# Tuning a minibinder against a RelE/ParE family toxin

The target is a type II toxin-antitoxin system RelE/ParE family toxin from Bacteroidota.

Target sequence: MEKRFEVVFLEQAIDFMSKVDKKAKAKIYYNLDKAKLGLDPKLFKKLTDDIWEFRTKYAGLQYRLFAFWDRTGKTETLVILTHGMVKKTDKVPKAEIEKAKQIRTEYFEQ

Starting binder: SAADERTLRWGRYMAKRFSDPAVRRRLRRLLRQAARASGAEHRRVARQILRVLRAYQYDFLRGFQ

Predicted complex (target, then binder):
Amino acid sequence: MEKRFEVVFLEQAIDFMSKVDKKAKAKIYYNLDKAKLGLDPKLFKKLTDDIWEFRTKYAGLQYRLFAFWDRTGKTETLVILTHGMVKKTDKVPKAEIEKAKQIRTEYFEQ
Amino acid sequence: SAADERTLRWGRYMAKRFSDPAVRRRLRRLLRQAARASGAEHRRVARQILRVLRAYQYDFLRGFQ
Repeated sequence: MEKRFEVVFLEQAIDFMSKVDKKAKAKIYYNLDKAKLGLDPKLFKKLTDDIWEFRTKYAGLQYRLFAFWDRTGKTETLVILTHGMVKKTDKVPKAEIEKAKQIRTEYFEQ
Repeated sequence: SAADERTLRWGRYMAKRFSDPAVRRRLRRLLRQAARASGAEHRRVARQILRVLRAYQYDFLRGFQ
């Protein structure tokens, strides 16, 4: 199977992952790899025009990693991970979506 | 190339924001070197920046190592 994209972790996404339990971290990576191959479309979903989320359930917790596409490379599409959270409610808070948008803006200003 | 410029963007972002100051210093040094370079040397330094970013990402974040 062909990989659909590669993943880049920005600093706040790295920080989030450093605080996740080891077994949950392993599940998140496994799901990122599956999403790269298009094997399970429920793992990677659009939230807004610009912002997407990776979804992982593990040990009763729901993990979210927020992301955006970077298609500026000719041969390789990137998905840029902005930050993560453990979902505590039925909905992703609007503030988290706005944070991802701000990080996307900062990234493309570089 | 477009891929090299994307790598430099990622590097510049992380050089300002990464938590480990040694990594920030190494990225800034490499970014200055890339800014002075052209042709094959520029491509070589861009690849070195990519290797730094990928090594940290793969080794640290996967948590299996």

Every structure and change in binding described here is a prediction, not a measurement.

## The start of helix 1

The first candidate carries A3->D, replacing an alanine in the binder's helix 1 that has no steady contact with the target. Relative to the starting design, our initial reference, the mutation is predicted to strengthen the association. The aspartate rests against target K74 and T75, hydrogen bonding to their backbone and to the T75 side chain, while binder R6 loses its bond to the backbone of target D70. A polar group probably suits this loop better than a methyl. The candidate becomes the reference.

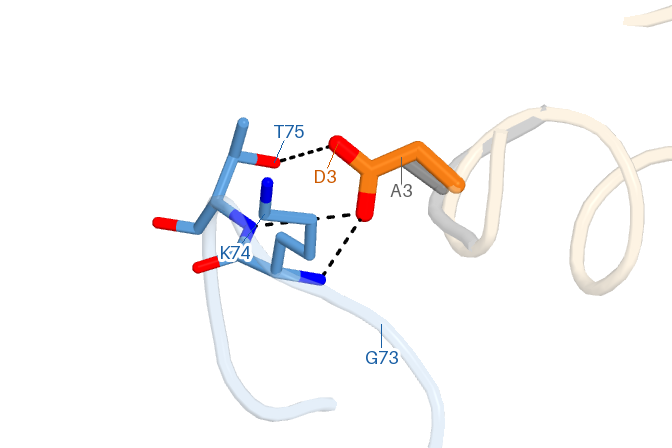
A3->D beside target G73, K74 and T75, with the old side chain gray, the new one orange and target residues blue. Throughout, dashed lines are the polar contacts of just the one model drawn; some don't hold up in repeat predictions, and the text doesn't count them.

Next comes R6->A + W10->R. Binder R6 lies against target D70, G73 and L78 and hydrogen bonds to the E76 backbone, while binder W10 covers target V8. Looking at this pair, the computed binding verdict is unfavorable. A6 only grazes target T72 and G73, whereas R10 keeps V8 and adds Y107. Losing the long reach of R6 is a plausible cause, though the two mutations cannot be separated here.

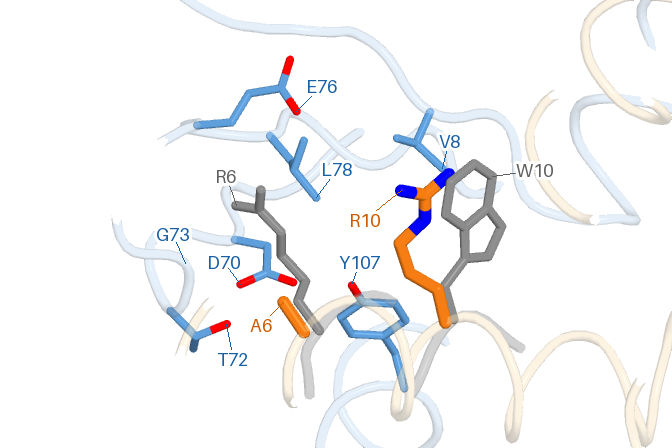
R6->A + W10->R, with target V8, D70, E76, L78 and Y107 among the residues shown.

## The binder's loops

F18->R changes a residue in the loop after helix 1, where phenylalanine touches target I14. For the binder carrying it, the modelled association is disfavored relative to the reference. R18 merely brushes target E11, while binder R17 and Y56 pick up target E11 and I14, respectively. A second positive charge beside R17 may be unwelcome, but the contacts do not settle the cause.

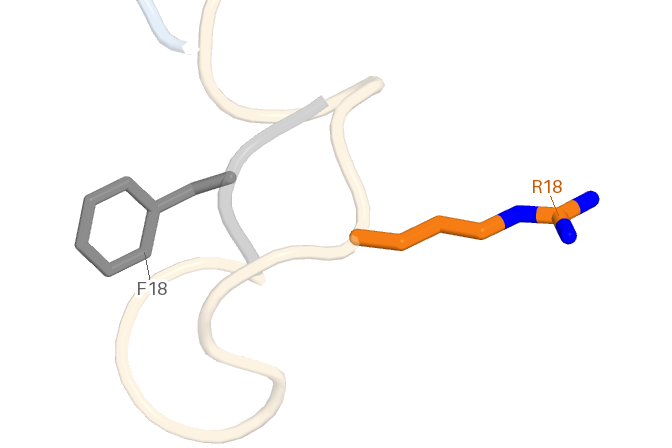
F18->R, with the old binder overlaid on the new pose and no target residue near enough to draw.

Near the binder's C terminus, F64->R replaces a ring that rests on target A26. For binding, the mutation is predicted to be neutral. The arginine makes only glancing contact with target K22, K25 and Y29, which suggests that the ring contributes little.

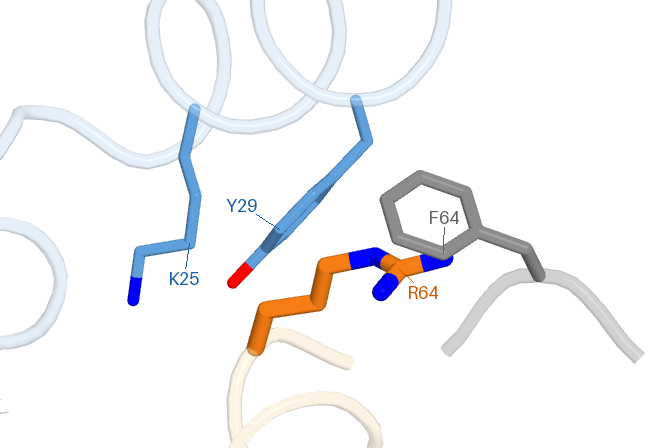
F64->R near target K25 and Y29, with the old binder overlaid on the new pose.

## Along helices 1 and 3

R6->K keeps the positive charge where arginine meets target D70, G73, L78 and the E76 backbone. Relative to the reference, it weakens the predicted association. Lysine still reaches target D70 and L78 and bonds to the T72 and E76 backbone. However, binder D3 stops packing against target K74, and binder R9 loses a hydrogen bond to target T72. Arginine's broad, flat tip may organize these neighboring contacts in a way that charge alone cannot.

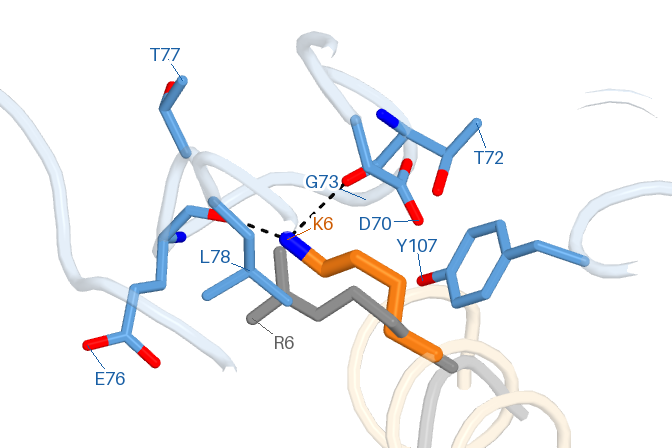
R6->K among target residues including D70, T72, E76 and L78.

In helix 3, F60->L shrinks a side chain that touches target I14, M17, S18 and Y29. Here the computed binding verdict is neutral. Leucine keeps target I14 and adds F9, so a smaller hydrophobic group seems to serve about as well as the ring.

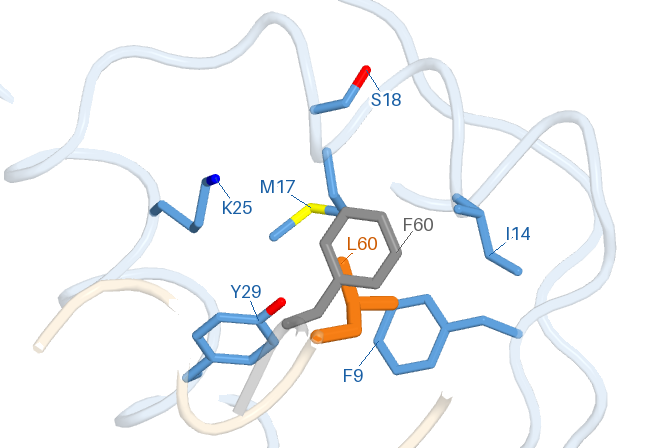
F60->L with target F9, I14, M17, S18, K25 and Y29.

D3->T + R6->M changes two binder residues that hydrogen bond to the target backbone, D3 at K74 and T75, and R6 at E76. For this candidate, the modelled association is strongly disfavored relative to the reference. Threonine retains a bond to the T75 side chain, and methionine lies against target D70, G73, E76 and L78, but neither bonds to the backbone. Packing apparently cannot replace that polar grip, although each mutation's share of the loss is unknown.

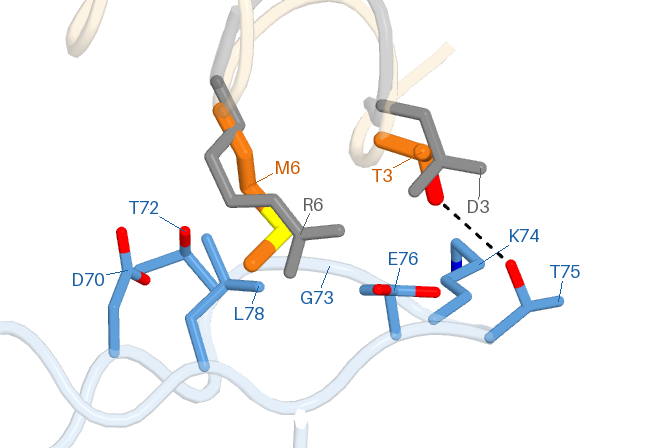
D3->T + R6->M beside target D70, the loop from T72 to E76, and L78.

A2->N puts an amide where the binder's alanine touches target G73 and K74. The expected effect on binding is neutral. Asparagine contacts only G73 and forms no hydrogen bond with the target, so its added polarity appears to go unused.

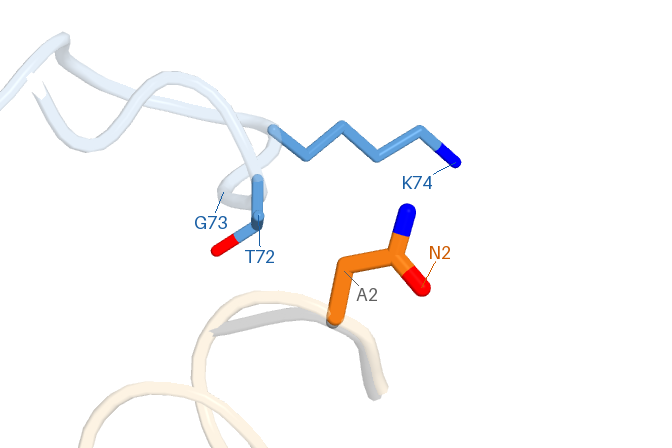
A2->N next to target T72, G73 and K74.

D3->S + F60->Y alters both the aspartate bonded to target K74 and T75 and the ring lying on target I14, M17, S18 and Y29. Relative to the reference, the pair leaves the predicted association about the same. Serine only skims the loop, and tyrosine keeps I14 and S18. Binder R6 regains its bond to the backbone of target D70, which may help offset the lost aspartate bonds.

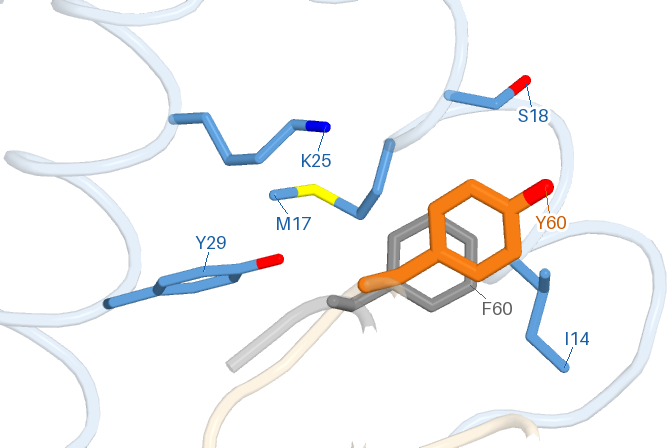
The F60->Y mutation with target I14, M17, S18, K25 and Y29.

F60->W brings a larger ring to that same patch of target I14, M17, S18 and Y29. The modelled binding verdict is neutral. Like tyrosine, tryptophan touches just I14 and S18, so extra aromatic surface seems to buy nothing here.

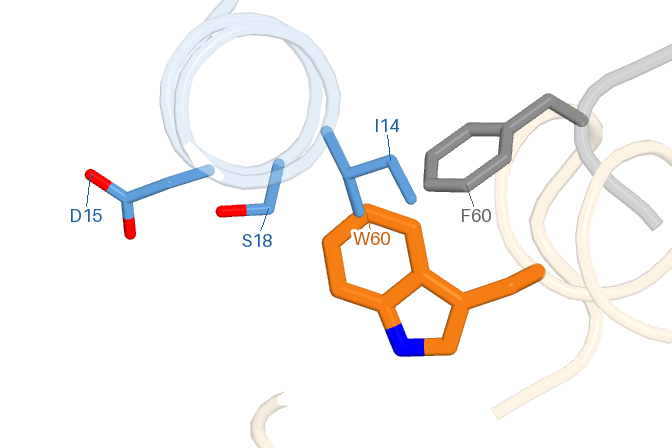
F60->W near target I14, D15 and S18, with the old binder overlaid on the new pose.

## The end of helix 1, the loops and helix 3

R17->A removes a helix 1 arginine that forms a salt bridge with target E106. For this binder, the predicted association is disfavored relative to the reference. Alanine is left with a faint contact to target E11, which binder F18 now also touches. The missing charge pair is the likely cost.

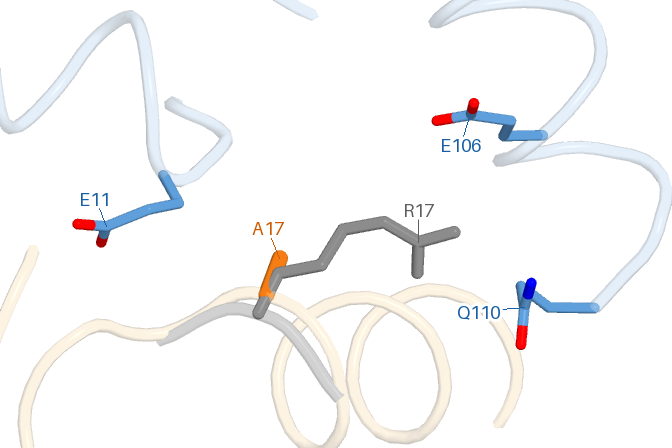
R17->A with target E11, E106 and Q110.

A2->D + F18->L changes the alanine against target G73 and K74 and the phenylalanine against target I14. For binding, the combination is computed to be neutral. D2 keeps both loop contacts, while L18 leaves I14 and scarcely reaches target E11. Binder S19 and Y56 gain hydrogen bonds to E11, perhaps making up for the lost hydrophobic contact.

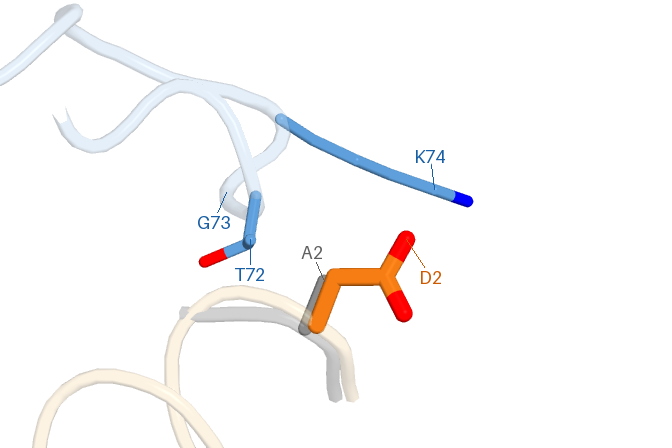
The A2->D mutation beside target T72, G73 and K74.

R54->K + F64->K replaces a helix 3 arginine that pairs with target E76, along with the ring on target A26. Relative to the reference, the predicted association is essentially unchanged. Neither lysine holds a steady contact with the target, suggesting that both original contacts are dispensable, even the salt bridge.

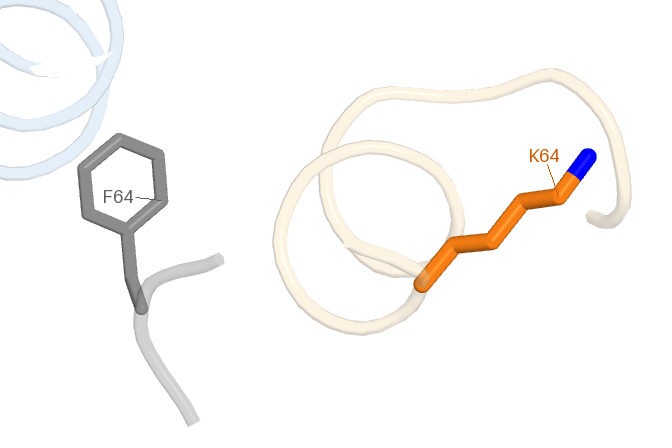
The F64->K mutation, with the old binder overlaid on the new pose and no target residue within drawing range.

R17->G + F64->Y changes the binder's partners for target E106 and A26. Looking at the two together, the computed verdict is unfavorable. Glycine hardly touches target E11, and tyrosine settles against target K25. As with alanine at position 17, the lost salt bridge is the likelier cause, and glycine may also loosen the helix, but the tyrosine is not tested alone.

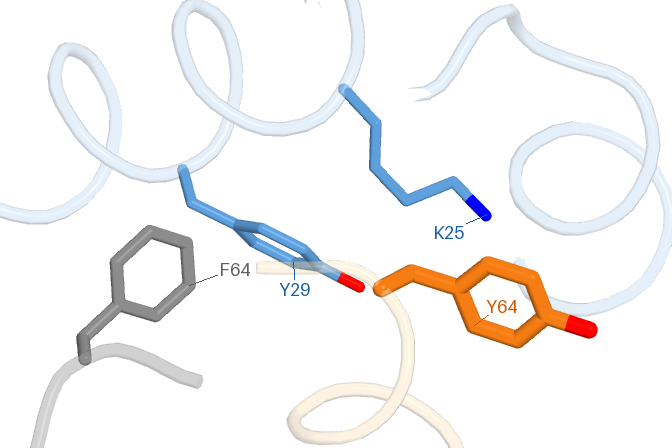
The F64->Y mutation near target K25 and Y29, with the old binder overlaid on the new pose.

F18->A + F60->R replaces two rings that share target I14, with F60 also touching target M17, S18 and Y29. For the binder carrying both, the modelled association is favored over the reference. R60 forms salt bridges with target E11 and D15 while still lying against I14. A18 only grazes E11, but binder S19 and Y56 hydrogen bond to it, and binder L61 loses contact with target Y29.

Arginine plausibly suits this patch because its hydrocarbon stem can cover isoleucine while its tip reaches the acids. The S19 and Y56 bonds also appear with A2->D + F18->L, hinting that removing the ring at 18 makes room for them. Neither mutation is tested alone, and both join D3 in the new reference.

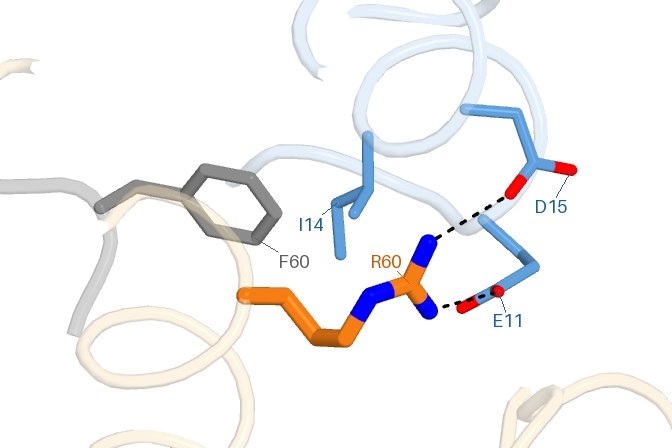
The F60->R mutation with target E11, I14 and D15, the old binder overlaid on the new pose.

R54->F swaps an arginine that, in this reference, only brushes target V7 and V8. For binding, the mutation is expected to be neutral. Phenylalanine finds no lasting contact, consistent with a position at the margin of the interface.

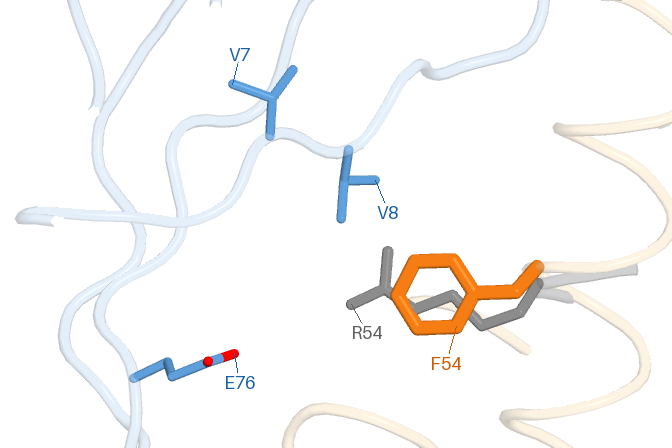
R54->F with target V7, V8 and E76.

S19->A removes the hydroxyl from a loop serine that bonds to target E11 through both backbone and side chain. Relative to the reference, it does not appreciably alter the predicted association. Alanine preserves the backbone bond, so the hydroxyl appears optional.

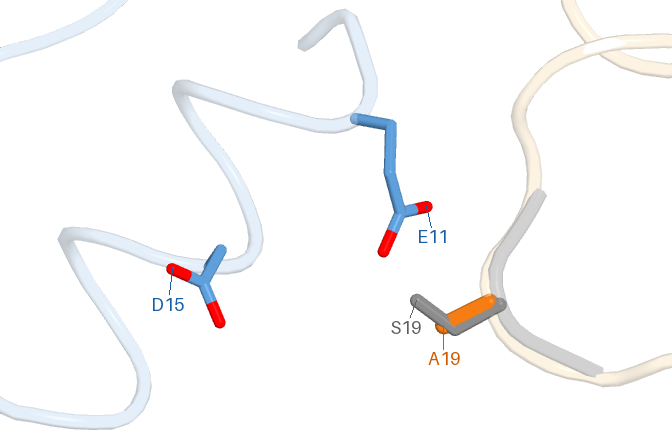
S19->A beside target E11 and D15.

## The whole interface

The best design overall carries A3->D + F18->A + F60->R. Its interface is modelled with confidence, and its predicted binding is far better than that of the start.

Final binder: SADDERTLRWGRYMAKRASDPAVRRRLRRLLRQAARASGAEHRRVARQILRVLRAYQYDRLRGFQ

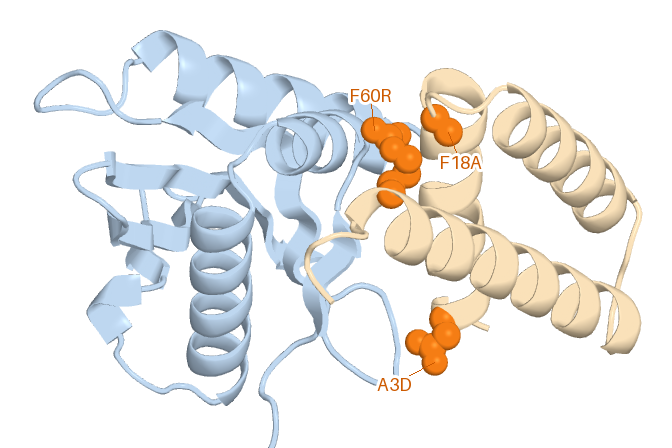
The final complex, with the target pale blue, the binder pale orange and the side chains that differ from the start as orange spheres.

The predictions favor a binder that hydrogen bonds to the backbone of the target loop from K74 to E76, using aspartate at position 3 and arginine at 6. They also favor arginine at 17, facing target E106, and arginine at 60 combined with alanine at 18, facing target E11, I14 and D15.

Around these, binder W10, Y13, M14 and L61 cover hydrophobic target residues including V8, F9, L10 and I14. Binder R9 pairs with target D70, and binder Q57 bonds to the backbone of target F9. None of these is varied alone, so their preferences remain open.

Binder positions 2, 19, 54 and 64 tolerate the substitutions seen in the neutral candidates, and other hydrophobic residues at 60 bring no computed gain. The predictions argue against replacing R6, even with lysine, giving up the R17 salt bridge, or placing arginine at 18.